Client: A tyrosine sits on a strand at this site on nitrogen regulatory protein P-II from cyanobacteria. The target sequence is: MFESPHPSLQTVKKVDIIVSHALLEETLSVLDVVGVSGYTVLGNASGKGDRGLSRDDLDCDYSGNYIMTVCNSDEQLNRLIDKIQPFLKKAGGIFVVTTAQWLTH

The starting nanobody is: QVQLQESGGGLVMTGGSLRLSCAVSGRTSGILAVAWFRQAPGKEREFVSGMALHPGKTYSADSVKDRFTISRDKTKNTVYLQMNSLKPEDTAVYYCAASRTYSSEYYRNANLYKYWGQGTQVTVSS

Folding the sequences together gives this model.
Amino acid sequence: MFESPHPSLQTVKKVDIIVSHALLEETLSVLDVVGVSGYTVLGNASGKGDRGLSRDDLDCDYSGNYIMTVCNSDEQLNRLIDKIQPFLKKAGGIFVVTTAQWLTH
Amino acid sequence: QVQLQESGGGLVMTGGSLRLSCAVSGRTSGILAVAWFRQAPGKEREFVSGMALHPGKTYSADSVKDRFTISRDKTKNTVYLQMNSLKPEDTAVYYCAASRTYSSEYYRNANLYKYWGQGTQVTVSS
């Protein structure tokens, strides 16, 4: 059993979001307003314009874009949820929160 | 699968201006970031300016942020670098690069970008 994490590790809330192309810009705008420290987006590698041949990613018809970010407080996380939940109720998508360890550097 | 072609380079006097163009073609849906890098002789490639295409947020290296402006024309799938008040130290080959990945922390890293143009020479003379 490990007694404690490495001193460079910090406990955070990792947020994973999957949304369609139609919601991508608005979702990233919410992340900016909430003030997350950063985010990474993995876009649809083949896109919808090429007739959706690619089988190695999700078509934008379901969920086209994966966004990963980190929230450093429950207040920040709650604000993010409050702003995104209406989109997800209306258009669908995935929002998953995981308690994780972030390596400080 | 994605092709980038730079144009607009050339010889210009100190204090002059140039506008570089990067035409993006092929399977362009899903491109999330476009950036300009430059490489002077004997130096490592360095980030100049970039754009996160959603929502169109732009970034520039400190050395150029008051002189260079990145923009795009969505209808032509073209990204531009307007370079004003050019200095001899701006002399380099300028590369356009694109990625299907965007990171707000690593957008300056050339390794984020999978697709590269062949480059266009910019020479600033005194």

Consultant: Every structure and outcome here reflects a prediction, with nothing measured at the bench. Numbering runs sequentially along each chain, without an antibody scheme.

Client: The starting nanobody has no reliable placement, and so no defined contacts. What do its mutations L32I, A52M and E105N do?

Consultant: Predicted binding is improved, making this the current lead. Ile32 in CDR1 rests on target Val41 and Gly43, Met52 in CDR2 lies against target Leu28 and Val41, and Asn105 in CDR3 grazes target Ser37 and Gly38. Covering a hydrophobic patch plausibly helps, though no mutation earns credit alone.

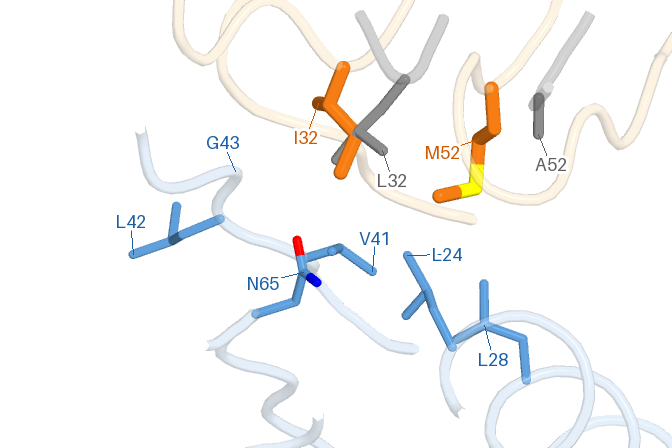
L32I and A52M near target Leu28, Val41 and Gly43, with old side chains gray, new ones orange and target residues blue. Each close-up shows one of several predicted models, with close polar atoms joined by dashes; a bond that most other predictions lack is treated as absent in the text.

Client: What about I32L, K57R and N105P? Besides the contacts just described, binder Lys57 forms a salt bridge with target Asp32.

Consultant: Predicted binding is essentially unchanged, so the lead stays. Leu32 adds target Leu42, Arg57 keeps the bridge and adds target Leu28, and Pro105 remains peripheral. Losses elsewhere, including Met52's contact with target Val41, may offset the gains.

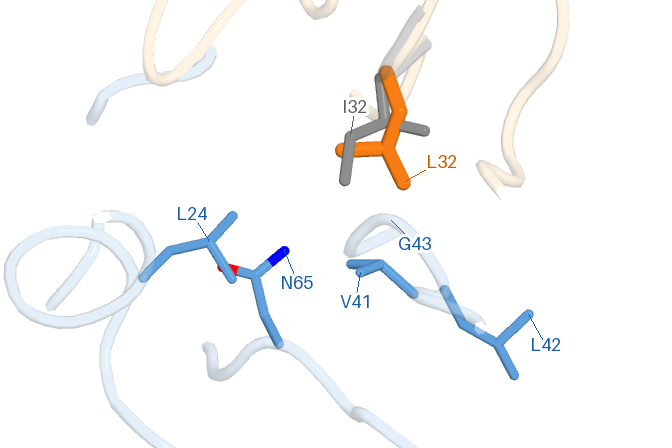
I32L beside target Val41, Leu42 and Gly43.

Client: And I32Y with M52S, where both old residues touch target Val41?

Consultant: Predicted affinity decreases sharply, and the nanobody loses its defined placement. Tyrosine may be too bulky, or serine too small and polar for the patch.

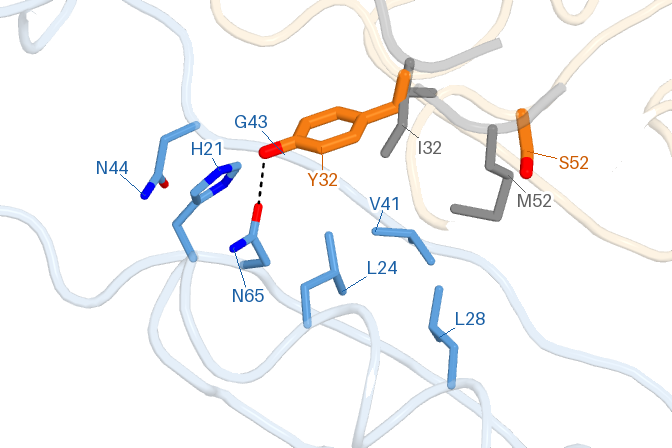
I32Y and M52S near target Leu24, Leu28 and Val41.

Client: Next come T28S, T101D and S104N. Thr28 has no steady partner, Thr101 touches target Leu42, and Ser104 lies against target Tyr39, hydrogen-bonding to its backbone.

Consultant: This step is expected to reduce affinity. No trustworthy arrangement emerges, perhaps because a charge suits leucine poorly or asparagine disrupts serine's bonds.

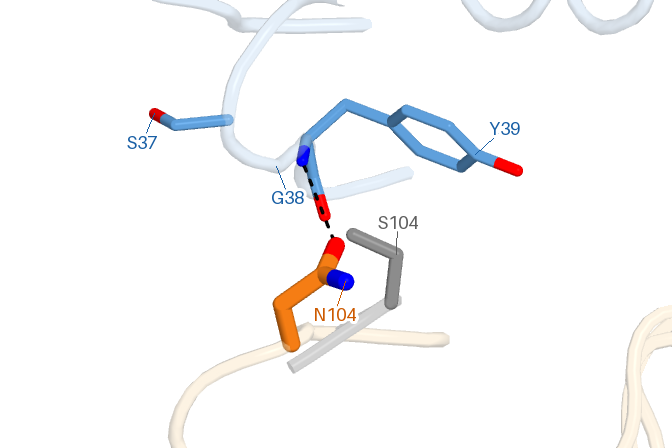
S104N beside target Ser37, Gly38 and Tyr39.

Client: How about G30R with S104D? Gly30 skims target Gly43, Asn44 and Ala45, while Ser104 holds target Tyr39.

Consultant: The variant is less likely to bind, by the model. Its placement is uncertain; either larger side chain could crowd the target.

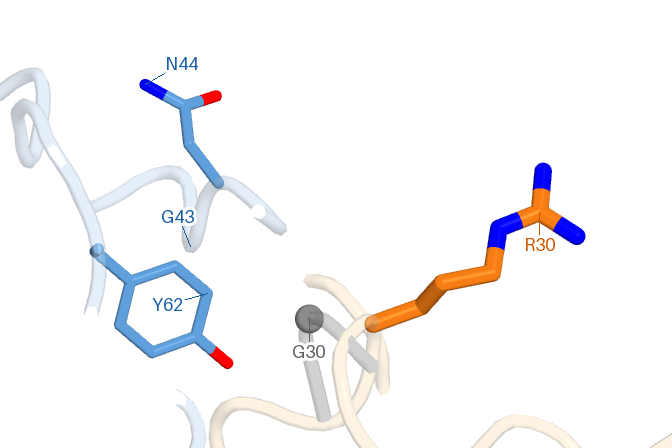
G30R laid onto the earlier design's pose, near target Gly43, Asn44 and Tyr62.

Client: Suppose S104D comes with Y59I instead? Binder Tyr59 only brushes target Tyr39.

Consultant: Predicted binding is reduced, again without a dependable placement. Replacing Ser104 is the common thread, suggesting that its small hydroxyl side chain fits the target backbone, though these steps never isolate it.

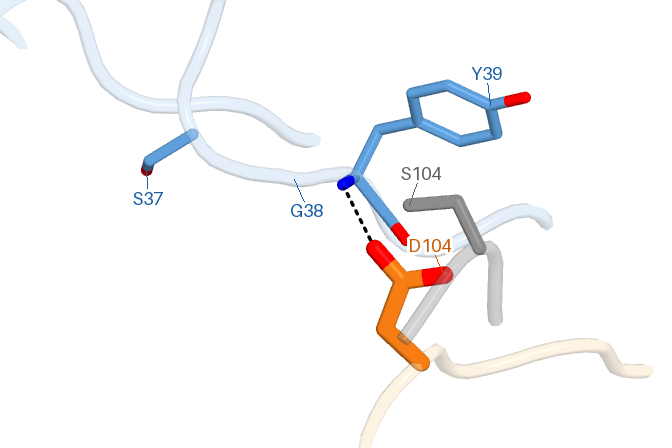
S104D beside target Ser37, Gly38 and Tyr39.

Client: What does S103D do alone? Ser103 lightly touches target Tyr39 and Thr40.

Consultant: It is predicted to stabilize the complex and joins the current lead. Asp103 hydrogen-bonds to target Thr40, and binder His54 gains a hydrogen bond to target His21. The carboxylate probably reaches threonine more readily than the shorter serine.

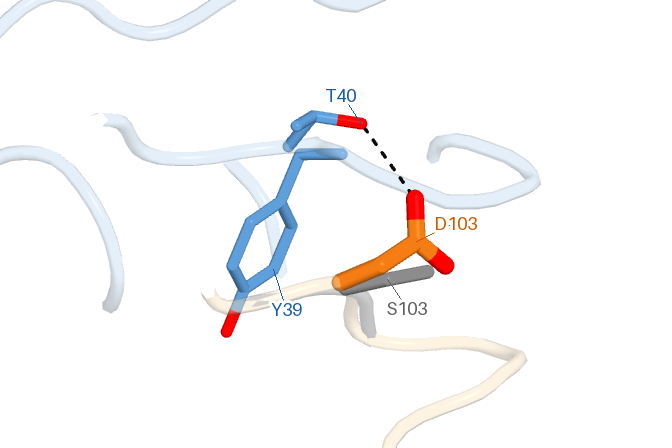
S103D beside target Tyr39 and Thr40.

Client: And S29R, where the serine rests on target Ala45?

Consultant: Predicted affinity holds about level, and the mutation is left behind. Arg29 forms salt bridges with target Asp56 and Asp57, but such pairs on a loop may barely repay the cost of shedding water.

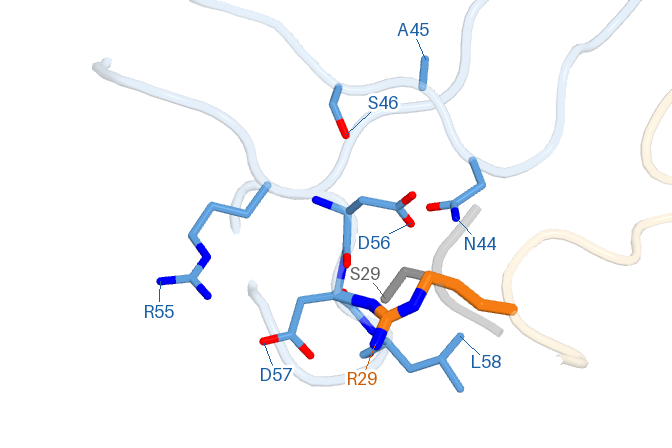
S29R near target Ala45, Asp56 and Asp57.

Client: Consider P55R, S104V and N105T. Pro55 sits against target Glu25 and Leu28, while Ser104 and Asn105 bond to the target backbone at Tyr39 and Ser37, respectively.

Consultant: They are predicted to destabilize the complex severely. No reliable contacts remain to interpret, although valine lacks serine's hydroxyl, and losing proline might loosen CDR2.

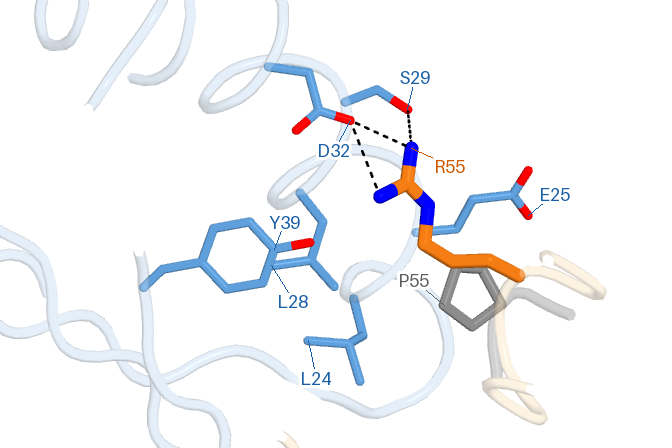
P55R near target Glu25, Leu28 and Asp32.

Client: What of G26I with I32L? Gly26 grazes target Asp56, and Ile32 contacts target Val41.

Consultant: Predicted affinity decreases. The nanobody shifts, Ile26 finds no steady partner, and Leu32 spans target Val41, Leu42 and Gly43. Since I32L is tolerated in an earlier combination, losing glycine's flexibility is the likelier cause.

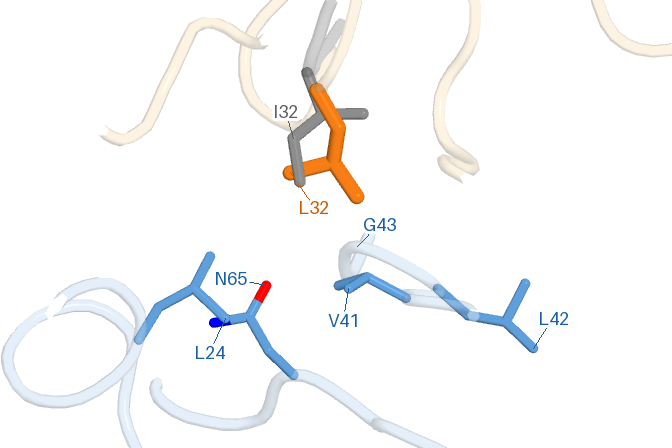
I32L near target Leu24, Val41 and Leu42.

Client: Then S29F and M52Y? Ser29 touches target Ala45, and Met52 touches target Leu28 and Val41.

Consultant: The pair is expected to reduce affinity. Phe29 meets target Asn44, while Tyr52 contacts target Leu24 and Leu28 but misses Val41. Flexible methionine may span helix and strand better than a rigid ring.

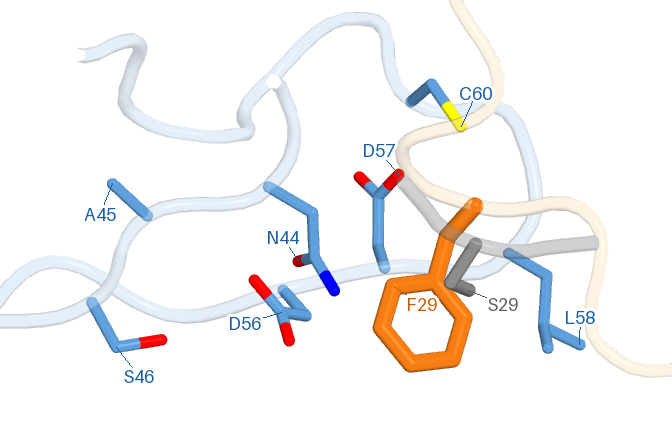
S29F near target Asn44, Ala45 and Asp57.

Client: How do S29L and H54Y fare? Ser29 contacts target Ala45, and His54 both touches and hydrogen-bonds to target His21.

Consultant: Predicted binding is about the same, so the lead stands. In a shifted arrangement, Leu29 meets target Asn44 and Asp57, and Tyr54 lies against target His21 and Leu24. Added packing may compensate for the lost hydrogen bond.

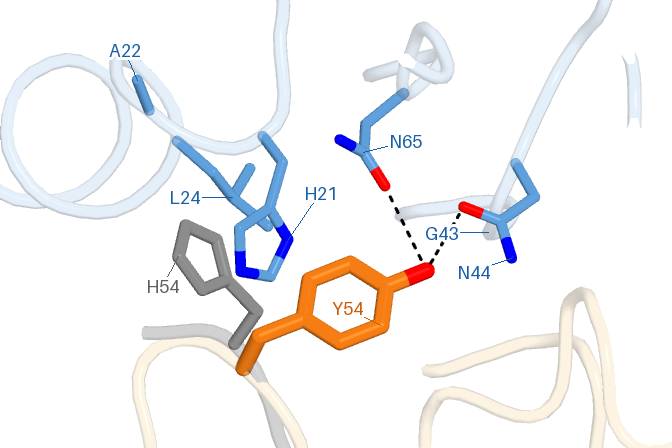
H54Y beside target His21 and Leu24.

Client: What about H54F, T101K and S104G? The old residues engage target His21, Leu42 and Tyr39, respectively.

Consultant: By the model, this variant is far less likely to bind, and it has no clear placement. Phenylalanine and glycine cannot make side-chain hydrogen bonds, and lysine brings charge toward leucine; any of these could contribute.

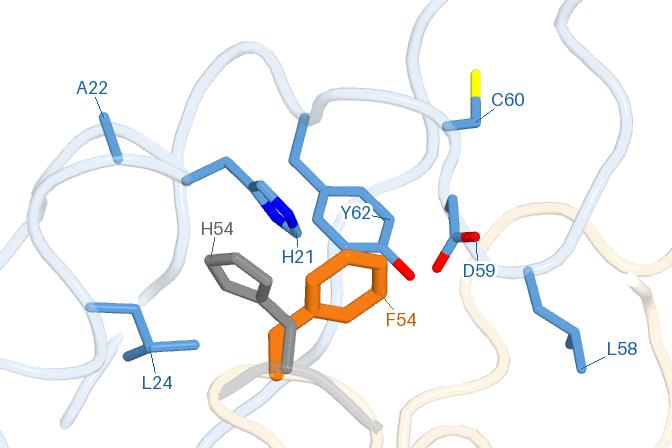
H54F laid onto the earlier design's pose, near target His21 and Leu24.

Client: And T28V, I31W and P55N? Thr28 skims target Asp56 through Leu58, Ile31 brushes target Leu58, and Pro55 rests on target Glu25 and Leu28.

Consultant: Predicted binding is reduced. Val28 and Trp31 lack steady partners, while Asn55 hydrogen-bonds to target Asp32. The nanobody moves, losing Met52's packing and His54's bond to target His21, which probably outweighs the gain.

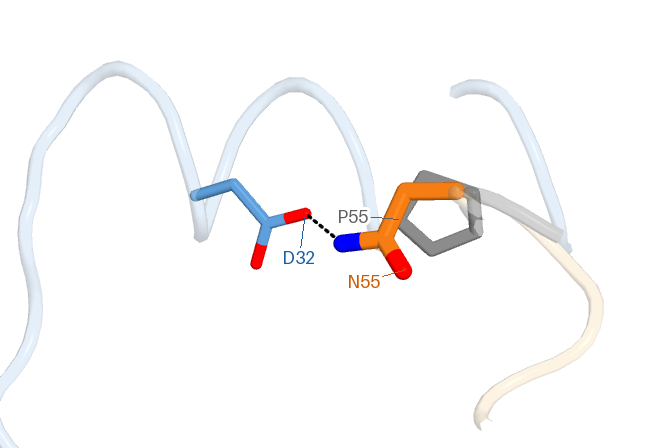
P55N near target Asp32, with the old binder laid onto the new pose.

Client: What follows from K57R with Y102F? Lys57 pairs with target Asp32, and Tyr102 leans on target Tyr39 while bonding backbone to backbone with target Val41.

Consultant: Predicted affinity increases greatly, and both enter the current lead. Arg57 bridges target Glu25 and Asp32, lies against Leu28 and hydrogen-bonds to Tyr39. Phe102 keeps the old contacts, binder Pro55 adds target Leu24, and binder Tyr106 bonds to target His105. Arginine's broad charged group seems well suited here, but K57R also appears in an earlier neutral step, so Y102F or the other sequence differences may matter.

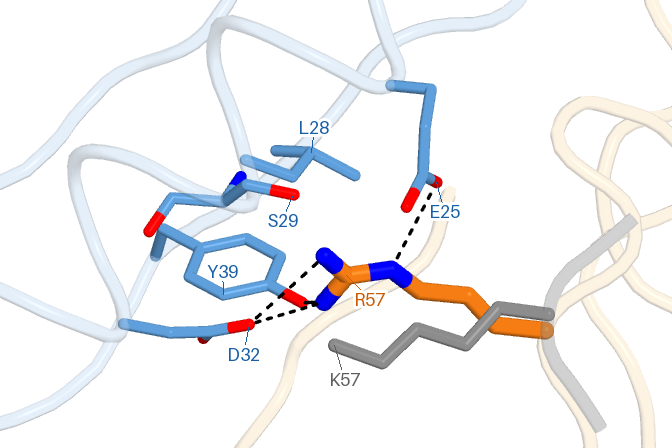
K57R among target Glu25, Leu28, Asp32 and Tyr39.

Client: And P55L? Pro55 now touches target Leu24, Glu25 and Leu28.

Consultant: Predicted binding is roughly unchanged, so proline stays. Leu55 retains target Leu24 and Glu25 but not Leu28, and binder Ile32 and His54 lose some contacts. The contacts don't explain why this costs so little.

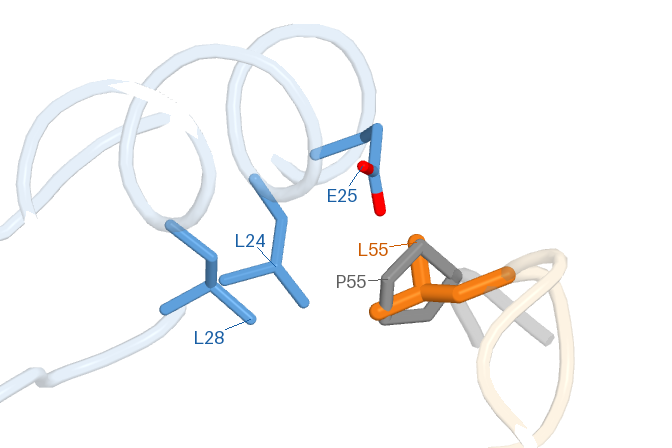
P55L beside target Leu24, Glu25 and Leu28.

Client: Which design comes out best overall?

Consultant: The one carrying L32I, A52M, K57R, Y102F, S103D and E105N. Its predicted binding is greatly improved over the start, with moderate confidence in the interface. Its sequence is: QVQLQESGGGLVMTGGSLRLSCAVSGRTSGIIAVAWFRQAPGKEREFVSGMMLHPGRTYSADSVKDRFTISRDKTKNTVYLQMNSLKPEDTAVYYCAASRTFDSNYYRNANLYKYWGQGTQVTVSS

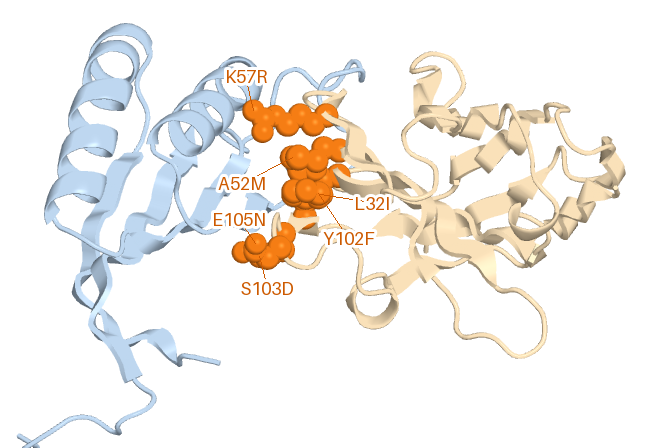
The whole final complex, with the target pale blue, the binder pale orange and side chains that differ from the start as orange spheres.

Client: So what does this target want from a binder?

Consultant: The predictions favor a CDR3 whose Arg100, Phe102 and Ser104 pair backbone to backbone with target Gly43, Val41 and Tyr39. Along that stretch they favor uncharged Thr101 against target Leu42, an aromatic ring at 102, a small hydroxyl at 104, and Asp103 bonding to target Thr40, the only gain isolated to one mutation. Polar Asn105 and Tyr106 add hydrogen bonds.

They also favor moderately sized hydrophobic residues at binder positions 32 and 52 over target Val41, a polar ring at 54 by target His21, proline or leucine at 55 against the helix, and arginine at 57 between target Glu25 and Asp32.

They disfavor replacing binder Ser104 or Gly26, charging position 101, or putting tyrosine at 32 or 52, although all that evidence comes from combined mutations. New loop contacts from binder position 29 bring no predicted benefit.